A glycine lying in a strand, with no side chain to screen its backbone, is the most distinctive residue of this site. It belongs to the target, a DUF5348 domain-containing protein from Bacillota, and the binder is a nanobody. All structures and binding effects here come from computation, not from measurement.

Target: MFGILIFNGDRPDIALEDGTLYGGLHCGDCFRYYADGWLHVRLEYNEDEWVLVCHENPIPIKYGTQVNL

Starting nanobody: QVQLQESGGGLVQAGDSLRLSCAASGRNFVLLVSGWFRQAPGKEREFVAASFLGNIEADSVKGRFTISRNNAKNTVYLQMNSLKPEDTAVYYCVANDKLRGPGVHDEEFYSYWGQGTQVTVSS

Structure prediction before any mutation:
């Protein structure tokens, strides 16, 4: 299921291709994230910001990126 | 196929506001993402804003430009406030009806492109 990573005003969320919202992502949620190819990432909250973790390395979230669940 | 038609461009002074509109027409289509790119003279085309169940604006225009849409009219709007000379560009309406990588900031994400409308901001 494909979608676009967005910020819903409270937390990261996914705008799904069927026109519905996923309903909010949480720490520990895993999904595929497109950055120069598909990466497997985990969402985490690090002090004062949301980040993605790929192979133990944090990367900043680029909202508007295509994701796959 | 979908055709996109921009309107609302023109010549304004720095500090002014301007609202661009883009109407989509065609048969048997439902748009997902709609948005705007711009190209200033001598520069590469760049992402401005996109809308799909949420809005994403480029950092360079965040707080000044607001994207909105009316799905019943298949129309997307770009409200541009506090215009600066560096906002001078041709503004292109963009849209897609299915998702393809990599995301809203990339030109390849969009299947449909308008002809562009000129916005000129004088000091």
């Amino acid at each position: 299921m494909f979608g676009i990573l967005i910020f819903n005003g409270d937390r990261p969320d996914i705008a799904l291709e069927d026109g519905t919202l996923y309903g909010g992502l949480h720490c520990g949620d895993c999904f595929r994230y497109y950055a120069d190819g598909w990466l497997h990432v985990r969402l985490e909250y690090n002090e004062d910001e949301w980040v993605l973790v790929c192979h133990e390395n944090p990367i900043p979230i680029k909202y508007g990126t295509q994701v796959n669940l | 196929q979908v055709q996109l038609q921009e309107s609302g461009g023109g010549l304004v002074q720095a500090g002014d506001s301007l609202r661009l509109s883009c109407a989509a027409s065609g048969r048997n289509f439902v748009l997902l993402v709609s948005g705007w790119f711009r190209q200033a003279p001598g520069k590469e085309r760049e992402f401005v804003a996109a809308s799909f169940l949420g809005n994403i604006e480029a950092d360079s225009v965040k707080g000044r430009f607001t994207i909105s849409r009316n799905n019943a009219k298949n129309t997307v709007y770009l409200q541009m406030n506090s215009l600066k000379p560096e906002d001078t560009a041709v503004y292109y309406c963009v849209a897609n009806d299915k998702l393809r990588g990599p995301g809203v900031h990339d030109e390849e994400f969009y299947s449909y492109w308008g002809q562009g409308t000129q916005v000129t901001v004088s000091s």

Numbering runs sequentially along each chain, not by an antibody scheme. That glycine is Gly64. Mutations are always in the binder, at positions 52 to 56 in CDR2 or 99 to 105 in CDR3, and the residues they touch are the target's. The starting nanobody is the best design so far until a mutant displaces it.

Arg100 only grazes the target's Gln66. Does Arg100His cost us any predicted binding? Yes, it does. His100 still just brushes Gln66, and although the binder's His105 gains a hydrogen bond to the Tyr63 backbone, nothing in the contacts explains the loss.

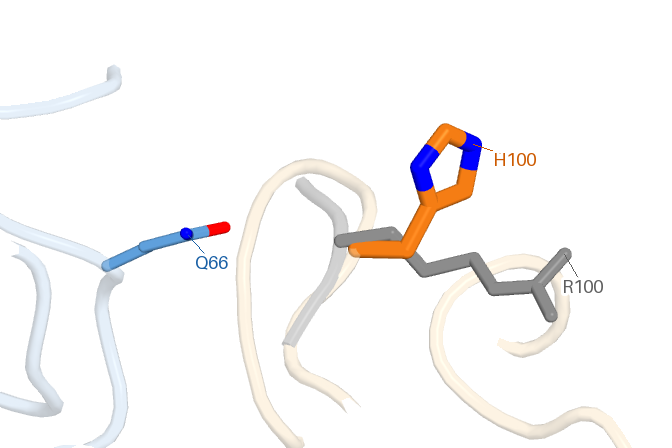
Arg100His near Gln66, with the old side chain gray, the new one orange and target residues blue. These views use one predicted model apiece and draw its polar contacts as dashes; the text follows the consensus of the predictions, so the two can differ.

His105 rests against the target's Lys62. Is the His105Gly mutant predicted to bind less well than the best design so far? Yes, far less well. No reliable complex emerges. Glycine probably gives up the contact with Lys62 while also loosening the loop.

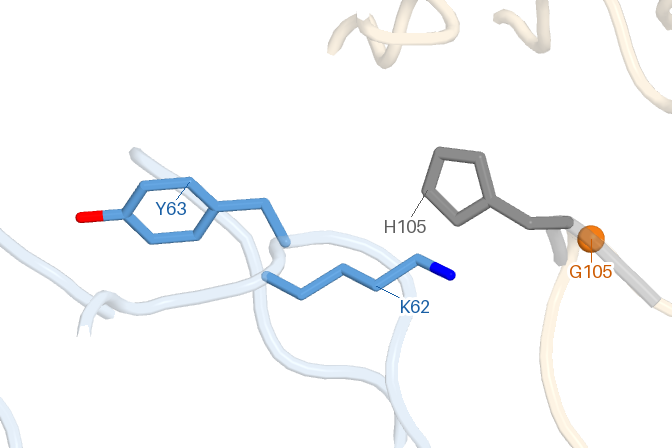
His105Gly with the target's Lys62 and Tyr63.

Say we engineer Arg100Phe, replacing the arginine that skims Gln66. Is a gain, a loss or no real change expected? A large loss. The binder's placement becomes uncertain. As histidine also does poorly, a flat ring may suit this point in the loop badly.

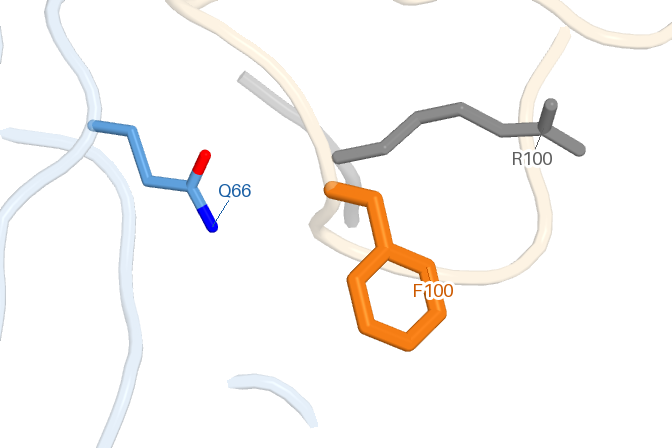
Arg100Phe beside the target's Gln66.

Phe52 lies against Ala15 and Leu16, while Pro102 meets Tyr34 and makes a backbone hydrogen bond with Gln66. Would Phe52Met with Pro102Trp be preferred over the best design so far? No, its predicted binding is much weaker. Met52 contacts Ile4 and Ala15, and Trp102 keeps Tyr34 but loses the bond to Gln66. Proline's rigidity may support that bond, though either mutation could be responsible.

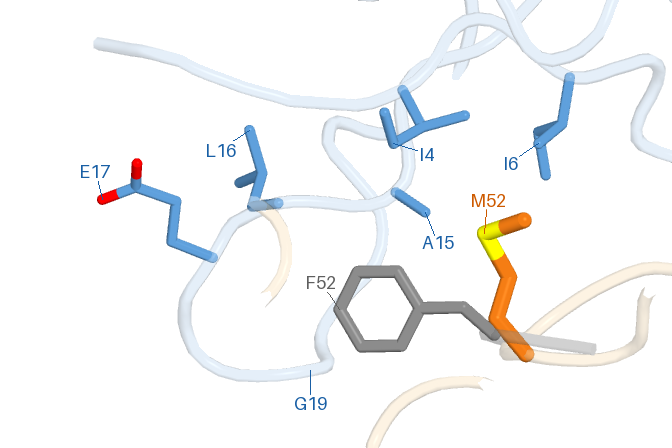
Phe52Met amid the target's Ile4, Ala15 and Leu16.

Leu99 covers Phe2, Gly3, Ile4 and Glu17, near the Ala15 and Leu16 patch under Phe52. Would a mutant with Phe52Trp and Leu99Gly outcompete the best design so far? No, it is predicted to lose badly. It finds no dependable binding position. Crowding at 52, an empty space at 99, or both could explain this.

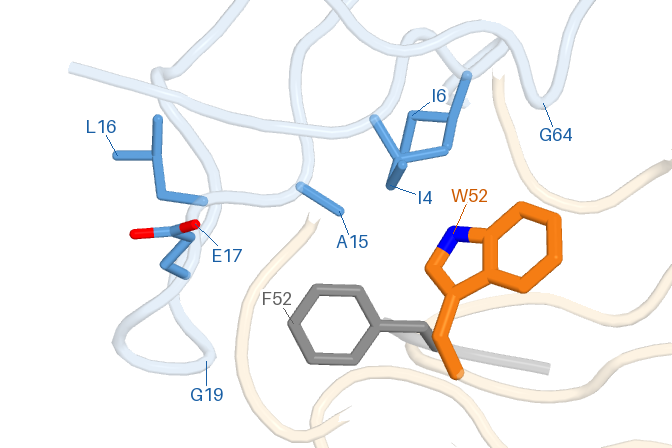
Phe52Trp with the target's Ile4, Ala15 and Leu16.

Ile56 makes only glancing contact with Leu5, Tyr63 and Gly64. Does Ile56Tyr cost any modelled binding? Yes, a great deal. The complex cannot be modelled with confidence, perhaps because a long, rigid ring fits poorly where a compact aliphatic group sat.

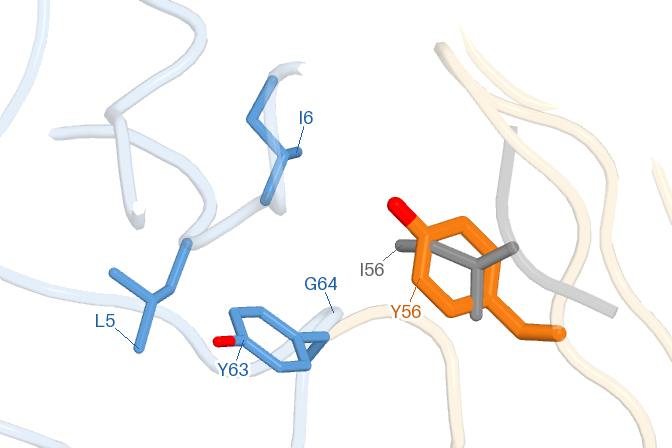
Ile56Tyr near the target's Leu5, Tyr63 and Gly64.

Phe52 sits on Ala15 and Leu16, and Leu99 on Phe2, Gly3, Ile4 and Glu17. If they trade identities, as Phe52Leu and Leu99Phe, is the mutant expected to bind less well? Yes, less well. Leu52 shifts to Ile4 and Ile6, while Phe99 spreads over Gly3, Ile4, Ala15, Leu16 and Glu17, with a backbone hydrogen bond to Glu17. Losing the ring at 52 may outweigh this, but the two effects are not separated.

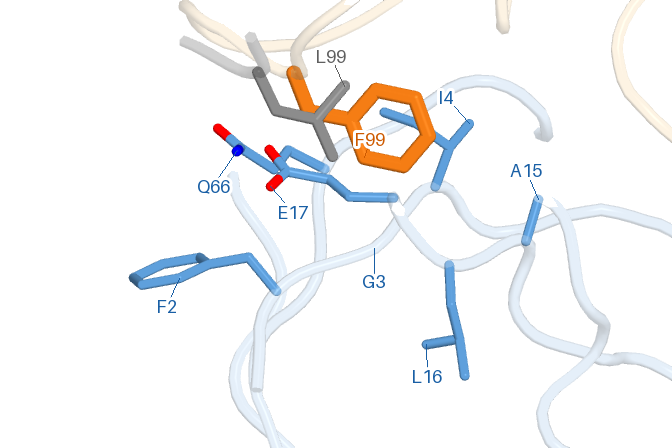
Leu99Phe among the target's Gly3, Ile4, Ala15, Leu16 and Glu17.

Val104 lies on Gly64 and pairs with its backbone, and His105 leans on Lys62. Say we introduce Val104Thr and His105Tyr: gain, loss or no real change? A large predicted loss. Yet Thr104 keeps the pairing, adds a hydrogen bond to the Gly64 backbone and reaches Ile4, while Tyr105 contacts Lys62, Gly64 and Thr65, hydrogen bonding to the last. The new bonds may not repay the cost of stripping water from polar groups.

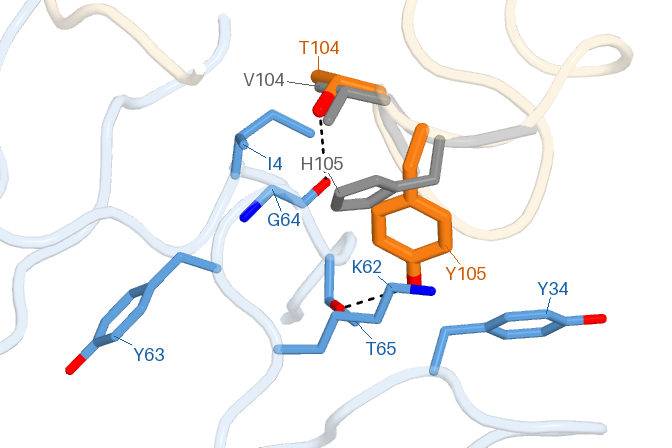
Val104Thr and His105Tyr with the target's Ile4, Lys62, Gly64 and Thr65.

Gly103 passes lightly over Gly64, Thr65 and Gln66. Would Gly103Ile be preferred for engaging the target? No, the best design so far is predicted to bind far better. The mutant has no convincing docked arrangement. Both neighbouring residues normally bond to the target's backbone, and a side chain between them probably disturbs that close approach.

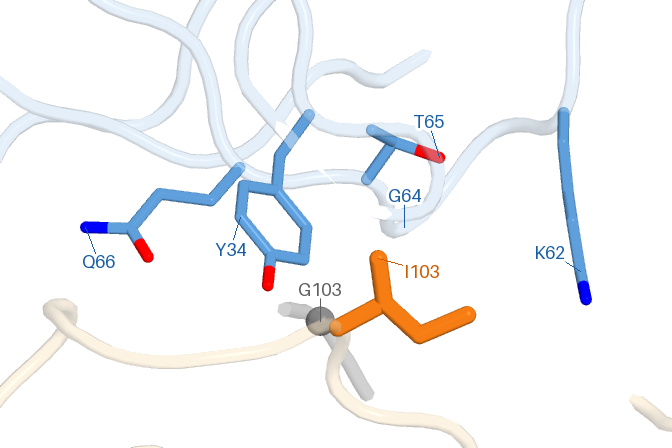
Gly103Ile beside the target's Gly64, Thr65 and Gln66.

Leu53 nestles against Ala15, Gly19, Thr20 and Leu21. Would Leu53Trp outcompete the best design so far? No, it is expected to lose by a wide margin. Trp53 touches Ile6, Ala15 and Leu21 but leaves Gly19 and Thr20. Elsewhere, Phe52 loses Leu16 and Leu99 loses Phe2 and Gly3. The bulky ring seems to shift the binder, and a new salt bridge from Arg100 to Glu17 does not compensate.

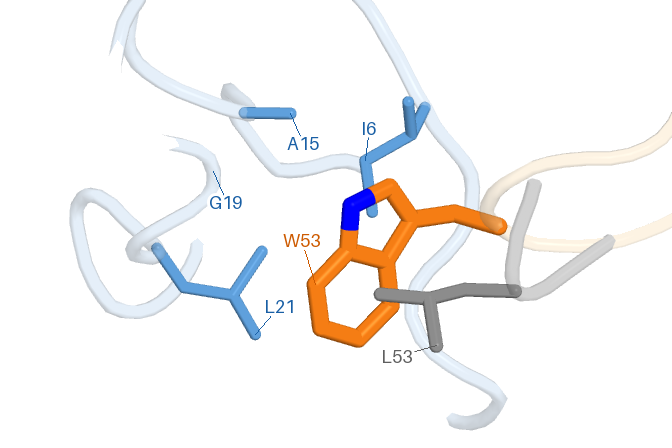
Leu53Trp with the target's Ile6, Ala15, Gly19 and Leu21, the old binder laid onto the new pose.

Does Gly103Leu, at the glycine skimming Gly64, Thr65 and Gln66, cost any predicted binding? Yes, heavily. Again the binder cannot be placed reliably. Leucine branches farther from the backbone than isoleucine, so the trouble probably goes beyond branching to a lack of room or a need for glycine's flexibility.

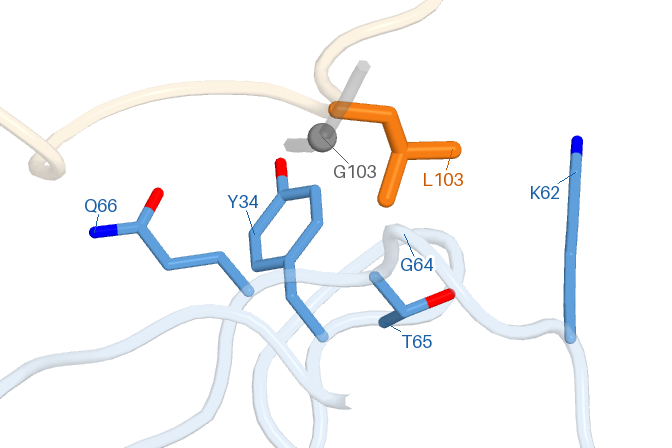
Gly103Leu alongside the target's Gly64, Thr65 and Gln66.

Ile56 brushes Leu5, Tyr63 and Gly64, and Leu99 contacts Phe2, Gly3, Ile4 and Glu17. Does the mutant with Ile56Leu and Leu99Trp bind less well in the model? No, about as well, so it is not kept. Leu56 settles on Tyr63. Trp99 covers Ile4, Ala15, Leu16 and Glu17, and its backbone bonds to Gln66. Meanwhile Phe52 loses Leu16 and the binder's Phe109 loses Ile4, so gains and losses may cancel.

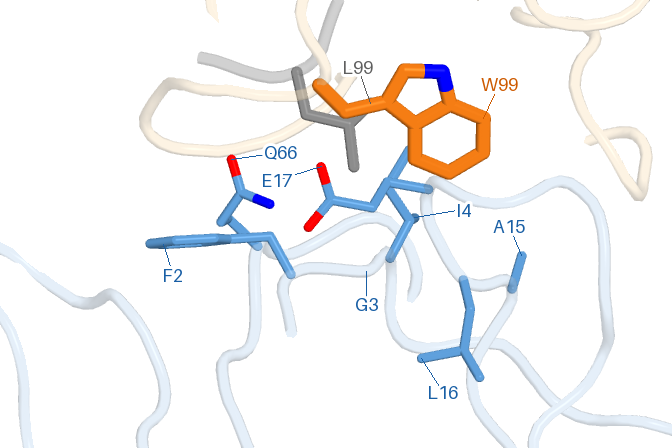
Leu99Trp with the target's Ile4, Ala15, Leu16, Glu17 and Gln66.

Pro102 touches Tyr34 and pairs with the Gln66 backbone, as Val104 does with Gly64. Say we make Pro102Ser and Val104Lys. What is expected of binding? A large loss. No trustworthy complex results. Serine may relax the loop, and lysine may bring charge to a spot better suited to a nonpolar group.

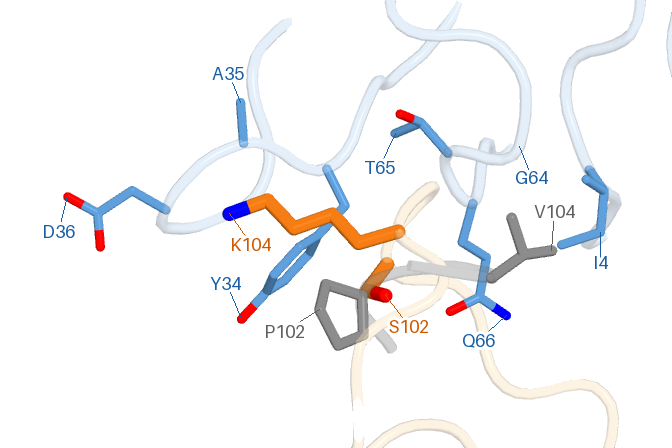
Pro102Ser and Val104Lys near the target's Tyr34, Gly64 and Gln66, the mutant laid onto the earlier design's pose.

Would Ile56Thr, changing the residue that grazes Leu5, Tyr63 and Gly64, be preferred over the best design so far? No, its computed binding is far poorer. Its position on the target is unresolved. Threonine keeps the branching but is smaller and polar, suggesting that even this light contact needs hydrophobic bulk.

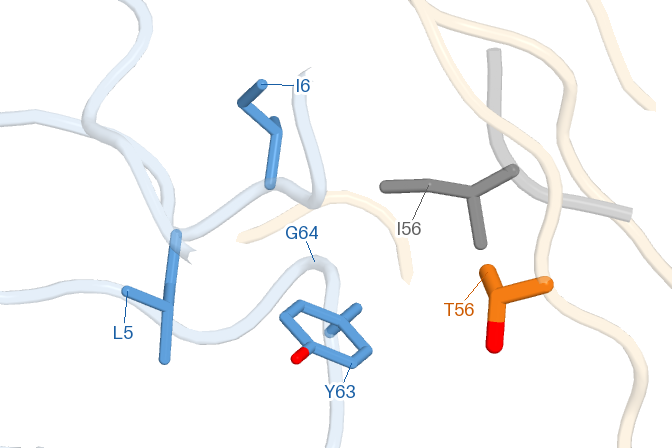
Ile56Thr by the target's Leu5, Tyr63 and Gly64.

Leu99 rests on Phe2, Gly3, Ile4 and Glu17, and Arg100 just reaches Gln66. Would Leu99Phe with Arg100Ile outcompete the best design so far? Yes, it is predicted to, and both mutations are carried forward. Phe99 lies on Gly3, Ile4 and Glu17, while Ile100 hardly meets Gln66. Ile56 now packs against Tyr63, and His105 bonds to that residue's backbone. A ring may cover the flat surface at Gly3 well, and isoleucine may steady the loop, but neither mutation is tested alone.

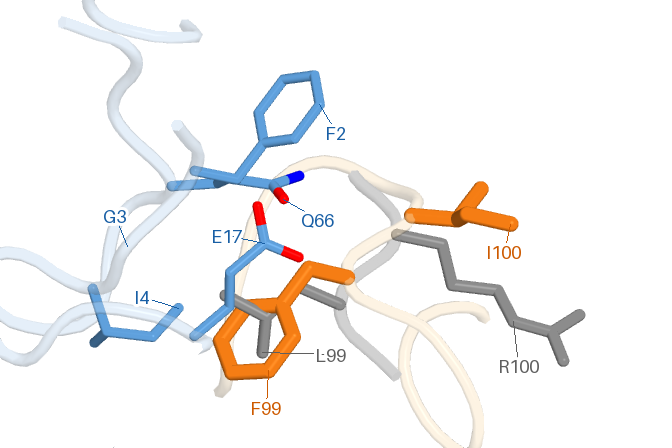
Leu99Phe and Arg100Ile with the target's Gly3, Ile4, Glu17 and Gln66.

In this new design, Leu53 contacts Ala15, Gly19, Thr20 and Leu21, and Ile56 sits against Tyr63 and Gly64. Do Leu53Trp and Ile56Tyr together cost any predicted binding? Yes, a lot. Tyr56 keeps both partners, but Trp53 retains only Ala15 and Leu21. Each mutation did badly alone in the starting design, so both rings are probably poor fits.

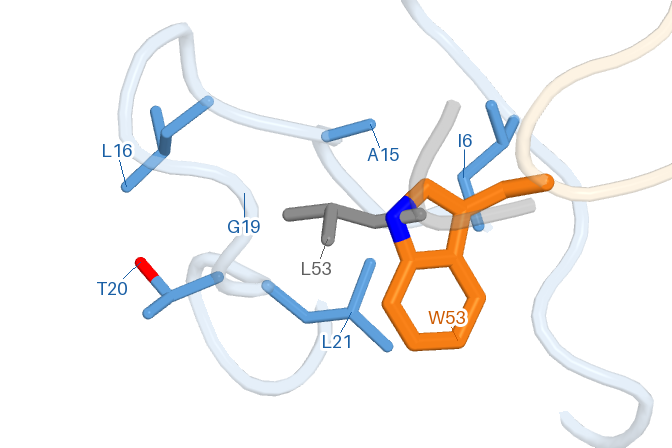
Leu53Trp with the target's Ala15, Gly19, Thr20 and Leu21.

Phe52 still lies on Ala15 and Leu16. Is Phe52Tyr predicted to bind less well than the best design so far? No, it is predicted to bind better, and it is kept. Tyr52 holds both contacts, adds Ile4, and hydrogen bonds to the backbones of Leu16 and Gly19. The likely advantage is a hydroxyl that finds polar partners while the ring preserves its packing.

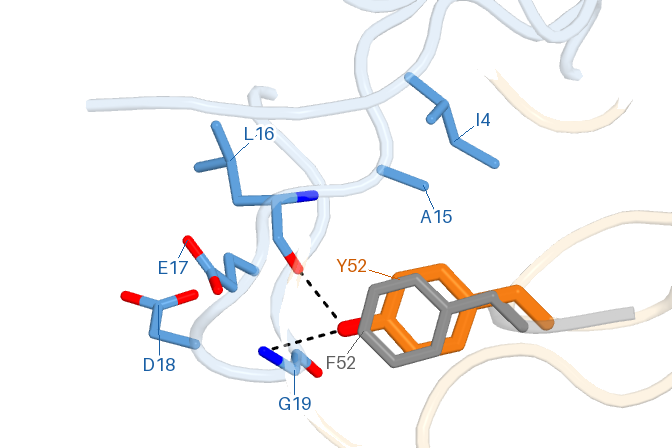
Phe52Tyr among the target's Ile4, Ala15, Leu16 and Gly19.

Say we put Gly103Leu into this updated design, where the glycine still skirts Gly64, Thr65 and Gln66. Gain, loss or no real change? A large predicted loss. Once more there is no credible complex, so the mutations elsewhere apparently do not relieve the constraint here.

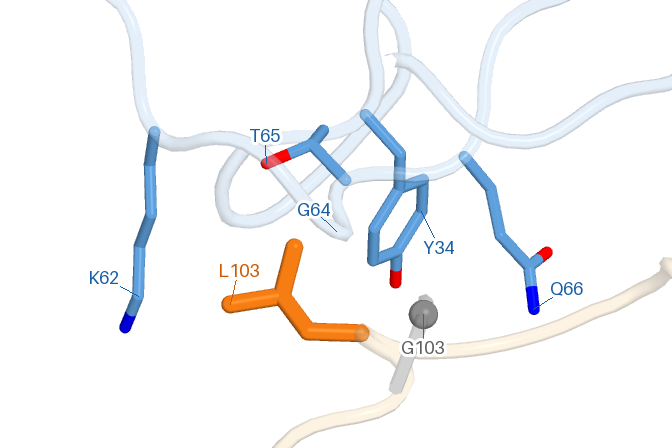
Gly103Leu next to the target's Gly64, Thr65 and Gln66.

The best design overall carries Phe52Tyr, Leu99Phe and Arg100Ile. It is predicted to bind far better than the starting nanobody, with a confidently modelled interface.

Final nanobody: QVQLQESGGGLVQAGDSLRLSCAASGRNFVLLVSGWFRQAPGKEREFVAASYLGNIEADSVKGRFTISRNNAKNTVYLQMNSLKPEDTAVYYCVANDKFIGPGVHDEEFYSYWGQGTQVTVSS

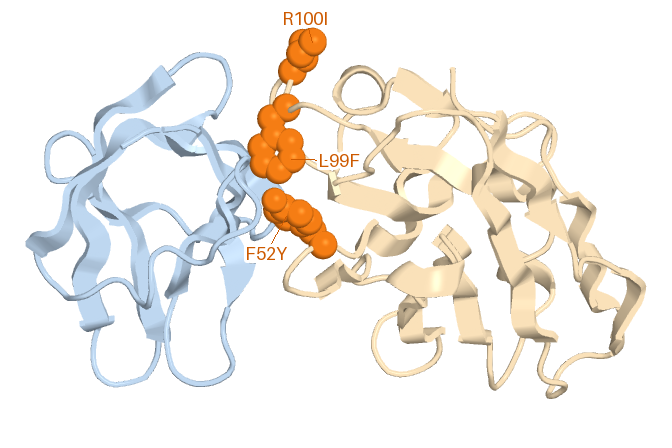
The final complex, with the target pale blue, the binder pale orange and side chains that differ from the start as orange spheres.

The predictions favor a binder that covers the target's hydrophobic patch around Ile4 and Ala15 while pairing with its backbone at Gly64 and Gln66. In CDR2, that means tyrosine at 52 to combine packing with hydrogen bonds, leucine at 53, and an aliphatic side chain such as isoleucine at 56. In CDR3, phenylalanine at 99 is favored in combination with isoleucine at 100, and Phe109 also rests on Ile4. The backbone pairing is best served by keeping Pro102, Gly103, Val104 and His105, although 102 and 104 are only ever changed alongside another position.

The predictions disfavor tryptophan at 53, tyrosine or threonine at 56, histidine or phenylalanine at 100, bulky side chains at 103 and glycine at 105. Even positions that scarcely touch the target can matter greatly, and added hydrogen bonds appear to help only when the surrounding fit is preserved.